# Nanobody edits against a Halobaculum DsrE/DsrF-like family protein

Target, a DsrE/DsrF-like family protein from Halobaculum: MRTVFHVSTVDQLSYVDAKVTNLLADDAVDVRAVVVVVDSPAVVDAAAEGDGRERVEAILAAGDGETAGDSGAETAFRVCSNALRGATATLTDLPARVEAASSGVGELTRLQGGGWAYIRP

Starting nanobody, numbered sequentially along its chain: QVQLQESGGGLVQAGGSLRLSCAASGYIGSFEAMGWYRQAPGKEREFVAAIRYGGSTYYADSVKGRFTISRDNAKNTVYLQMNSLKPEDTAVYYCAAGEFLYRRFDYWGQGTQVTVSS

A model of the two together, with the target as the first chain:
Amino acid sequence: MRTVFHVSTVDQLSYVDAKVTNLLADDAVDVRAVVVVVDSPAVVDAAAEGDGRERVEAILAAGDGETAGDSGAETAFRVCSNALRGATATLTDLPARVEAASSGVGELTRLQGGGWAYIRP
Amino acid sequence: QVQLQESGGGLVQAGGSLRLSCAASGYIGSFEAMGWYRQAPGKEREFVAAIRYGGSTYYADSVKGRFTISRDNAKNTVYLQMNSLKPEDTAVYYCAAGEFLYRRFDYWGQGTQVTVSS
Repeated sequence: MRTVFHVSTVDQLSYVDAKVTNLLADDAVDVRAVVVVVDSPAVVDAAAEGDGRERVEAILAAGDGETAGDSGAETAFRVCSNALRGATATLTDLPARVEAASSGVGELTRLQGGGWAYIRP
Repeated sequence: QVQLQESGGGLVQAGGSLRLSCAASGYIGSFEAMGWYRQAPGKEREFVAAIRYGGSTYYADSVKGRFTISRDNAKNTVYLQMNSLKPEDTAVYYCAAGEFLYRRFDYWGQGTQVTVSS
């Protein structure tokens, strides 16, 4: 299964990493890919430094480690290009594996149209 | 039905370059991951490189710095630029594509031969 998390607020960013961890640890579901999509300039800025940055790094690391190898699970973090233009931070200020999407709503539409489950945490 | 078609293989001298291409047909939308594997005679198929829809790239250690993967999402096409080729790079190169991020591929091409002579 594949799951996309829709993050629009700084509050959501503050705990989405725990939700990703819980989902990947849940033996009742076979989730092998998780994408987090951010569509707010405030969340982009929060992801660039401090606690927010550490949470993004934790999400990306969940897809890289031994746990991901055992389950085969992979993770990605994507930011809306419109949100990037409204933010103070640039893509290079974010963790290195963060990707830009053409738009947040476009990326969510594309993923859901491709059969990804949708979660707004 | 999805079909992957590789092109650009051939014979090249050591130190030379080749550019592989792989175009997908029969798939609606864009793949989340596209990549390349290779298999030399008597060996297991091995990972070479992959690229996500979002642009992140991954390389086997044996090809880092020599090979570059790229993609055109709108055309469902993946490319592999192979520079500084060595005889050890001789293999059949397979295109792969999937709906997961980079370690699982659901669709495979028939392969294209790359032969590097010393």

All structures and binding effects were predicted from modelled interfaces, and none was measured.

## 1. Y53I

Y53I, in the binder's CDR2, decreased predicted affinity. Neither the starting design nor the mutant could be placed reliably on the target, so contacts offered no explanation.

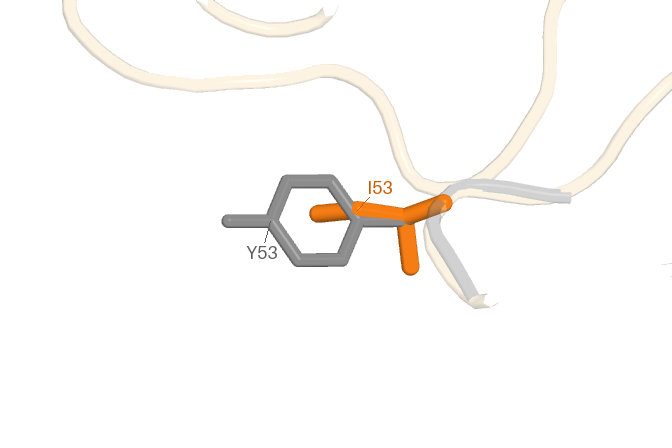
Y53I with the old binder laid onto the new pose, the old side chain gray and the new one orange; target residues, blue in other close-ups, are too distant to be drawn. Only one of the repeated predictions is pictured each time, with dashes for its possible hydrogen bonds; the text counts only contacts that most of the models share.

## 2. G54S

G54S, also in CDR2, left predicted affinity about the same. The serine lay against target E99 and hydrogen-bonded to it, but this brought no clear advantage, and the starting design was retained.

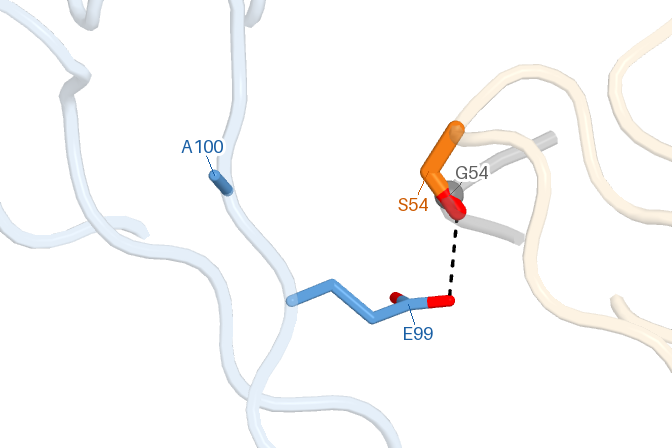
G54S with target E99 and A100.

## 3. L101R and R103S

Together, the CDR3 edits L101R and R103S were computed to be unfavorable. The binding geometry was uncertain before and after, so the loss could not be traced to a contact or to either edit.

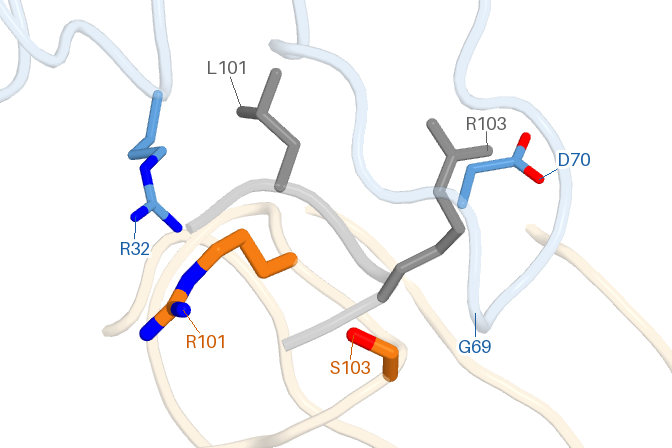
L101R and R103S with target R32, G69 and D70, the old binder laid onto the new pose.

## 4. R103W

R103W was predicted to be damaging. It exchanged a flexible, positive CDR3 side chain for a bulky aromatic one, but without a dependable model of either complex, the cause remained open.

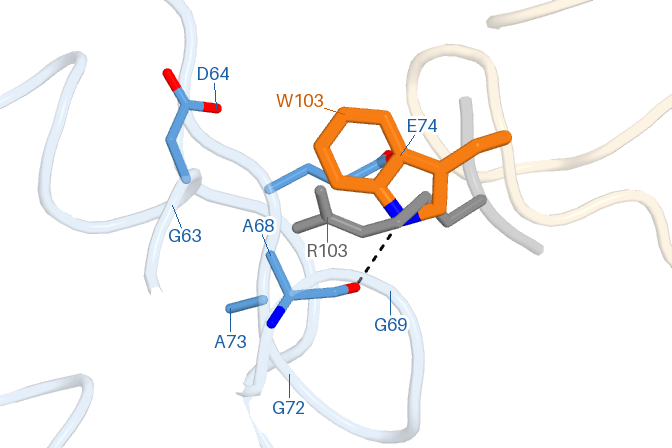
R103W with target G63, D64, G72, A73 and E74.

## 5. G54H

With G54H, predicted affinity increased greatly, and the mutant became the best design so far. Where the glycine design had lacked a settled position, histidine packed against target R78, E99, A101 and E107. It also hydrogen-bonded to target E107, R110 and the backbone of A100.

An imidazole ring offers a flat packing surface and can both donate and accept hydrogen bonds. It probably bridged the target's strand and helix in a way that glycine and serine were too small to manage.

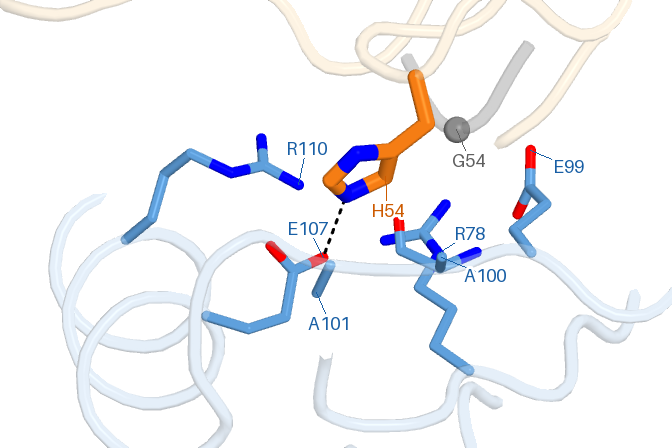
G54H with target R78, E99, A100, A101, E107 and R110.

## 6. Y53F and Y102N

Combining Y53F with Y102N was computed to be strongly unfavorable. In the best design so far, binder Y53 rested on target R110, and the backbone of binder Y102 hydrogen-bonded to target E74. The mutant no longer had a reliable placement. Either the hydroxyl lost from CDR2 or the ring lost from CDR3 could have mattered.

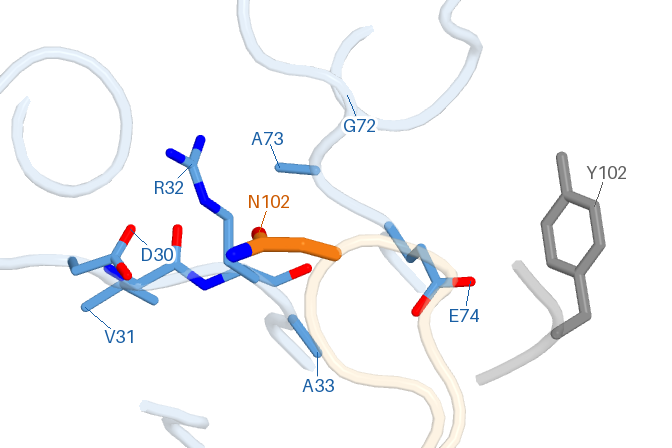
Y102N with target R32, A33, A73 and E74, the mutant laid onto the earlier design's pose.

## 7. S56L and R104E

The pair S56L and R104E was predicted to be advantageous, and both edits were carried forward. In CDR2, leucine traded serine's hydrogen bond to target E99 for packing against target R97 and E99. In CDR3, arginine had sat beside the like charge of target R32, whereas glutamate formed a salt bridge with it.

Binder R52 lost its packing on target E99, and binder H54 its hydrogen bond to target R110. The new contacts plausibly outweighed these losses, although this mutant alone could not divide the credit.

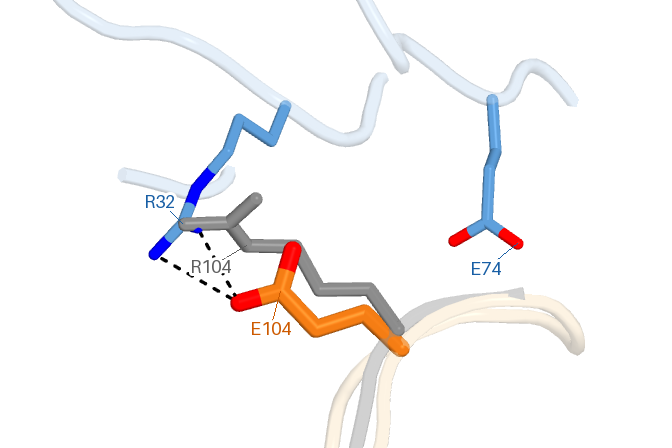
R104E with target R32 and E74.

## 8. L56S

The reversion L56S decreased predicted affinity. Serine regained its hydrogen bond to target E99, as did binder H54 to target R110, but leucine's packing on target R97 and E99 disappeared. Because binder E104 stayed in place, this isolated a contribution from leucine, which probably suited the hydrocarbon stems of those charged side chains.

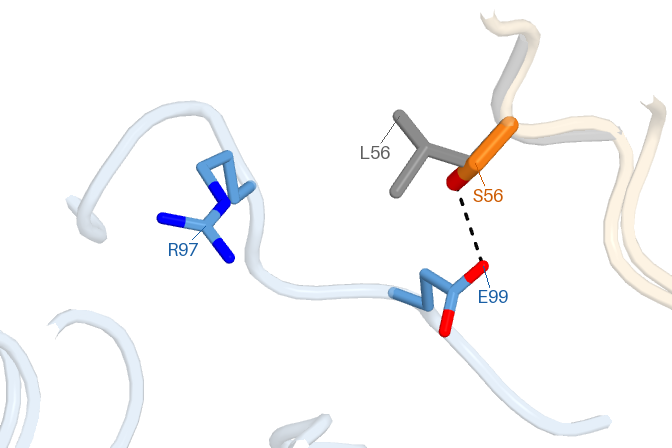
L56S with target R97 and E99.

## 9. F100Y

F100Y, in CDR3, was computed to be favorable and joined the best design so far. Tyrosine kept phenylalanine's packing against target R2 and R32 and also reached target A33. No new hydrogen bond appeared, so the gain may have come from broader contact at this polar patch.

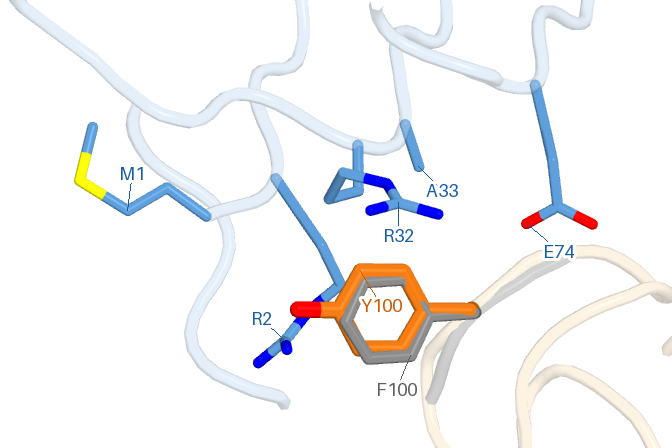
F100Y with target M1, R2, R32, A33 and E74.

## 10. R103K

R103K was predicted to be tolerated, with no clear change, and was not adopted. Like arginine, lysine hydrogen-bonded to the backbones of target G63 and A73 and held target E74 through packing and a backbone hydrogen bond. It lost the bond to target G72 but touched target E66. Either long, positive donor seemed to suit this target loop.

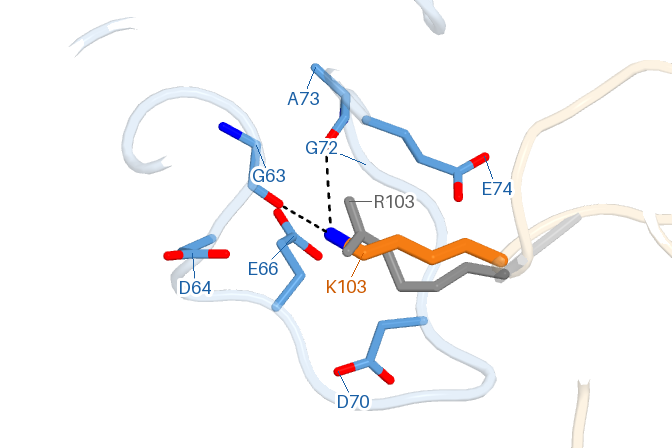
R103K with target G63, E66, G72, A73 and E74.

## 11. E32D

Predicted affinity decreased with the CDR1 edit E32D. Aspartate kept the salt bridges to target R78 and R110 and remained near the like charge of target E107. Elsewhere, binder H54 lost packing on target E99, and binder R103 lost its bond to target G72 while gaining a salt bridge to target E74. Binder L101 gained contact with target A76. The shorter acid may have shifted the fit, but these mixed changes gave no clear explanation.

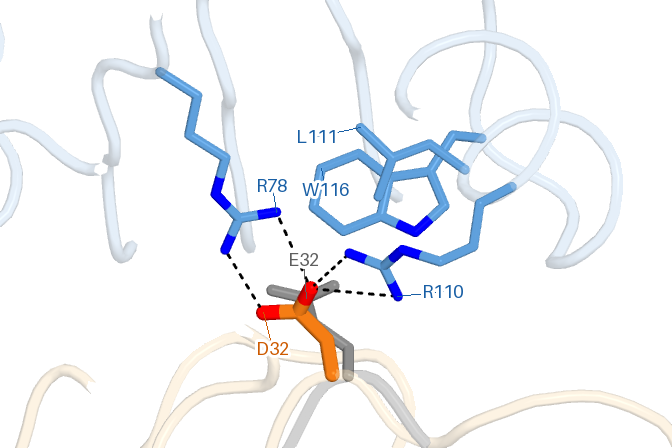
E32D with target R78, R110, L111 and W116.

## 12. L101S

L101S was predicted to be severely damaging. Leucine had nestled among target A33, V35, E74, T75 and W116, with a backbone hydrogen bond to E74. Serine touched and hydrogen-bonded to E74 alone. New salt bridges, from binder R52 to target E74 and from binder E99 to target R2, did not compensate. Leucine most likely served as a hydrophobic anchor that a small polar residue could not replace.

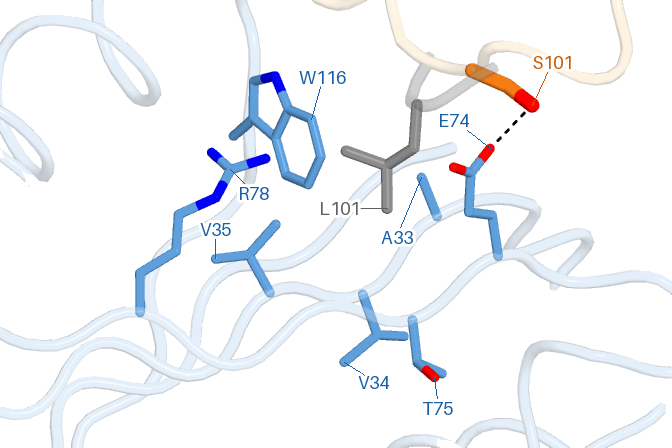
L101S with target A33, V35, E74, T75 and W116.

## 13. E32L and R52N

E32L with R52N caused a large decrease in predicted affinity. Binder E32 had formed salt bridges with target R78 and R110, while binder R52 had paired with target E99 and hydrogen-bonded to the backbone of target T75. With both charges gone, the binder's position became uncertain. This charged network may have helped orient it, though neither edit could be blamed individually.

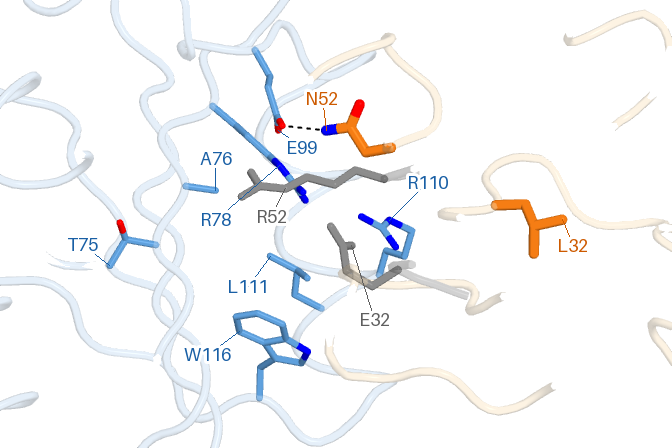
E32L and R52N with target T75, R78, E99, R110 and W116.

## 14. E104G

E104G was computed to be unfavorable. Glutamate's salt bridge to target R32 vanished, and glycine only grazed that residue. A new salt bridge between binder E99 and target R2 did not make up the difference. The result supported an acid at binder position 104, although glycine may also have loosened CDR3.

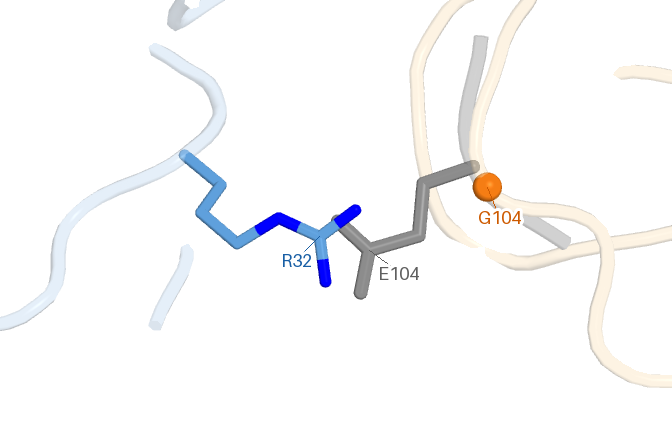
E104G with target R32.

## 15. S30A

The CDR1 edit S30A was predicted to be neutral, and serine was kept. Both side chains made only marginal contact with target R110, suggesting that the hydroxyl contributed little at this edge of the interface.

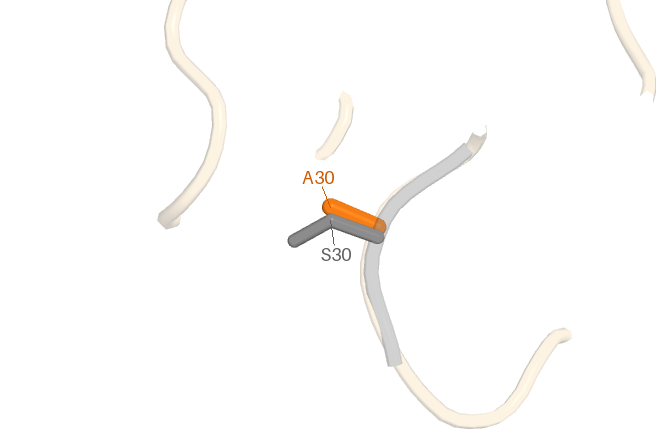
S30A, with no target residue near enough to be drawn.

## 16. Y53Q and L56Q

The mutant carrying Y53Q and L56Q decreased in predicted affinity. Binder Q53 still lay against target R110, as tyrosine had, but Q56 scarcely reached target R97 and E99, where leucine had packed. Binder R103 gained a salt bridge to target E74. The weaker packing at position 56 echoed L56S, although losing the aromatic ring at 53 could also have contributed.

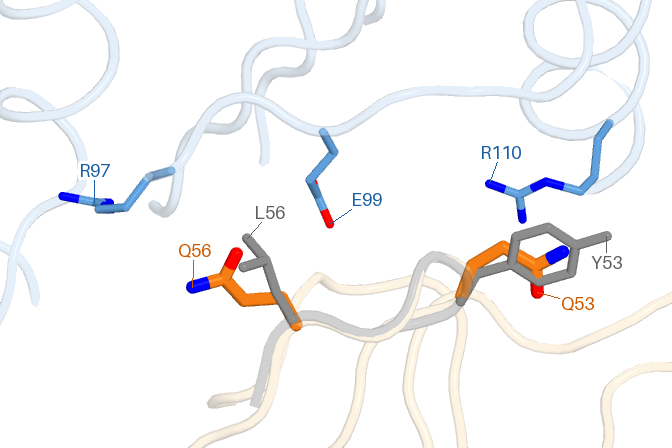
Y53Q and L56Q with target R97, E99 and R110.

## 17. R103I

R103I was predicted to be damaging. Isoleucine preserved the packing and backbone hydrogen bond to target E74 but lost arginine's bonds to the backbones of target G63, G72 and A73. Given that lysine had been tolerated and tryptophan, in the starting design, had not, this loop appeared to favor a flexible, positive donor over hydrophobic bulk.

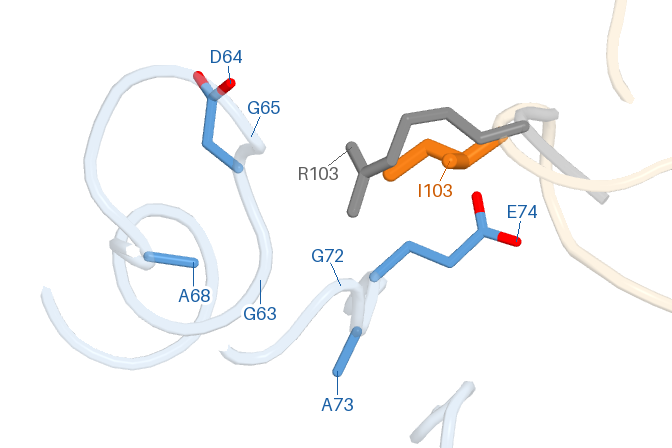
R103I with target G63, G72, A73 and E74.

## 18. R52N

On its own, R52N was computed to be unfavorable. Asparagine avoided the like charge of target R78, but it replaced the salt bridge to target E99 with a hydrogen bond and no longer reached the backbone of target T75. Binder H54 also lost packing on target E107, while binder Y102 gained some on target E74.

Arginine's reach and charge were probably worth the nearby repulsion. The loss was smaller than with E32L added, which implied that binder E32 mattered too.

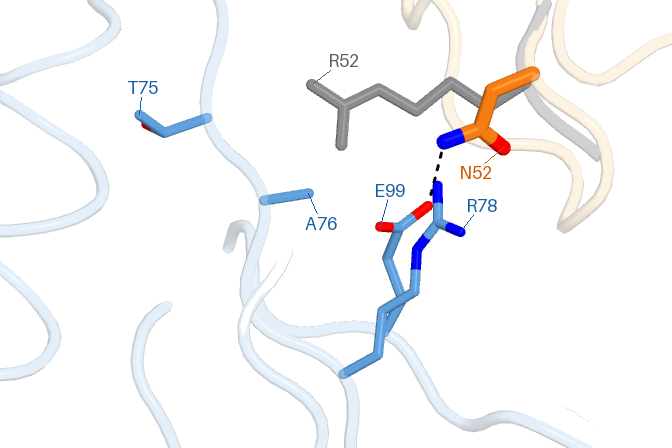
R52N with target T75, A76, R78 and E99.

## The final design

The best design overall carried G54H, S56L, F100Y and R104E: QVQLQESGGGLVQAGGSLRLSCAASGYIGSFEAMGWYRQAPGKEREFVAAIRYHGLTYYADSVKGRFTISRDNAKNTVYLQMNSLKPEDTAVYYCAAGEYLYREFDYWGQGTQVTVSS

Its predicted affinity was far higher than that of the starting nanobody, and its interface was modelled with confidence.

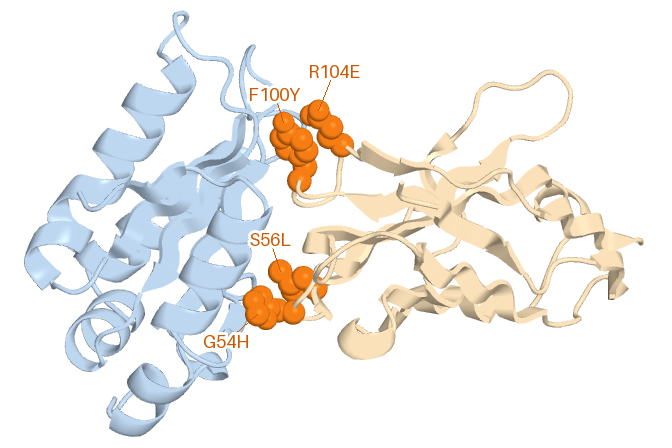
The whole final complex, with the target pale blue, the binder pale orange and the side chains that differ from the start as orange spheres.

## What this target wants from a binder

The predictions favored two anchors. One was histidine at binder position 54, packing and hydrogen-bonding between the target strand at E99 to A101 and the helix at E107. The other was a hydrophobic side chain, leucine, at binder position 101, against target A33, V35 and W116.

Around these, they favored complementary charges: binder E32 facing target R78 and R110, binder R52 facing target E99, and binder E104 facing target R32. Binder position 103 suited arginine or lysine, which could donate hydrogen bonds to the target's loop backbone, while the backbone of binder residues 101 to 103 engaged target E74. Charged target side chains also served as packing surfaces, with binder L56 on R97 and E99, and binder Y100 on R2 and R32. Binder Y53 lay on target R110, though its own contribution in that arrangement was never isolated.

The predictions argued against small residues at either anchor, serine in place of binder L56, and hydrophobic replacements for binder R103. They also disfavored shortening or neutralizing the binder's salt-bridging side chains, even by an edit as conservative as E32D.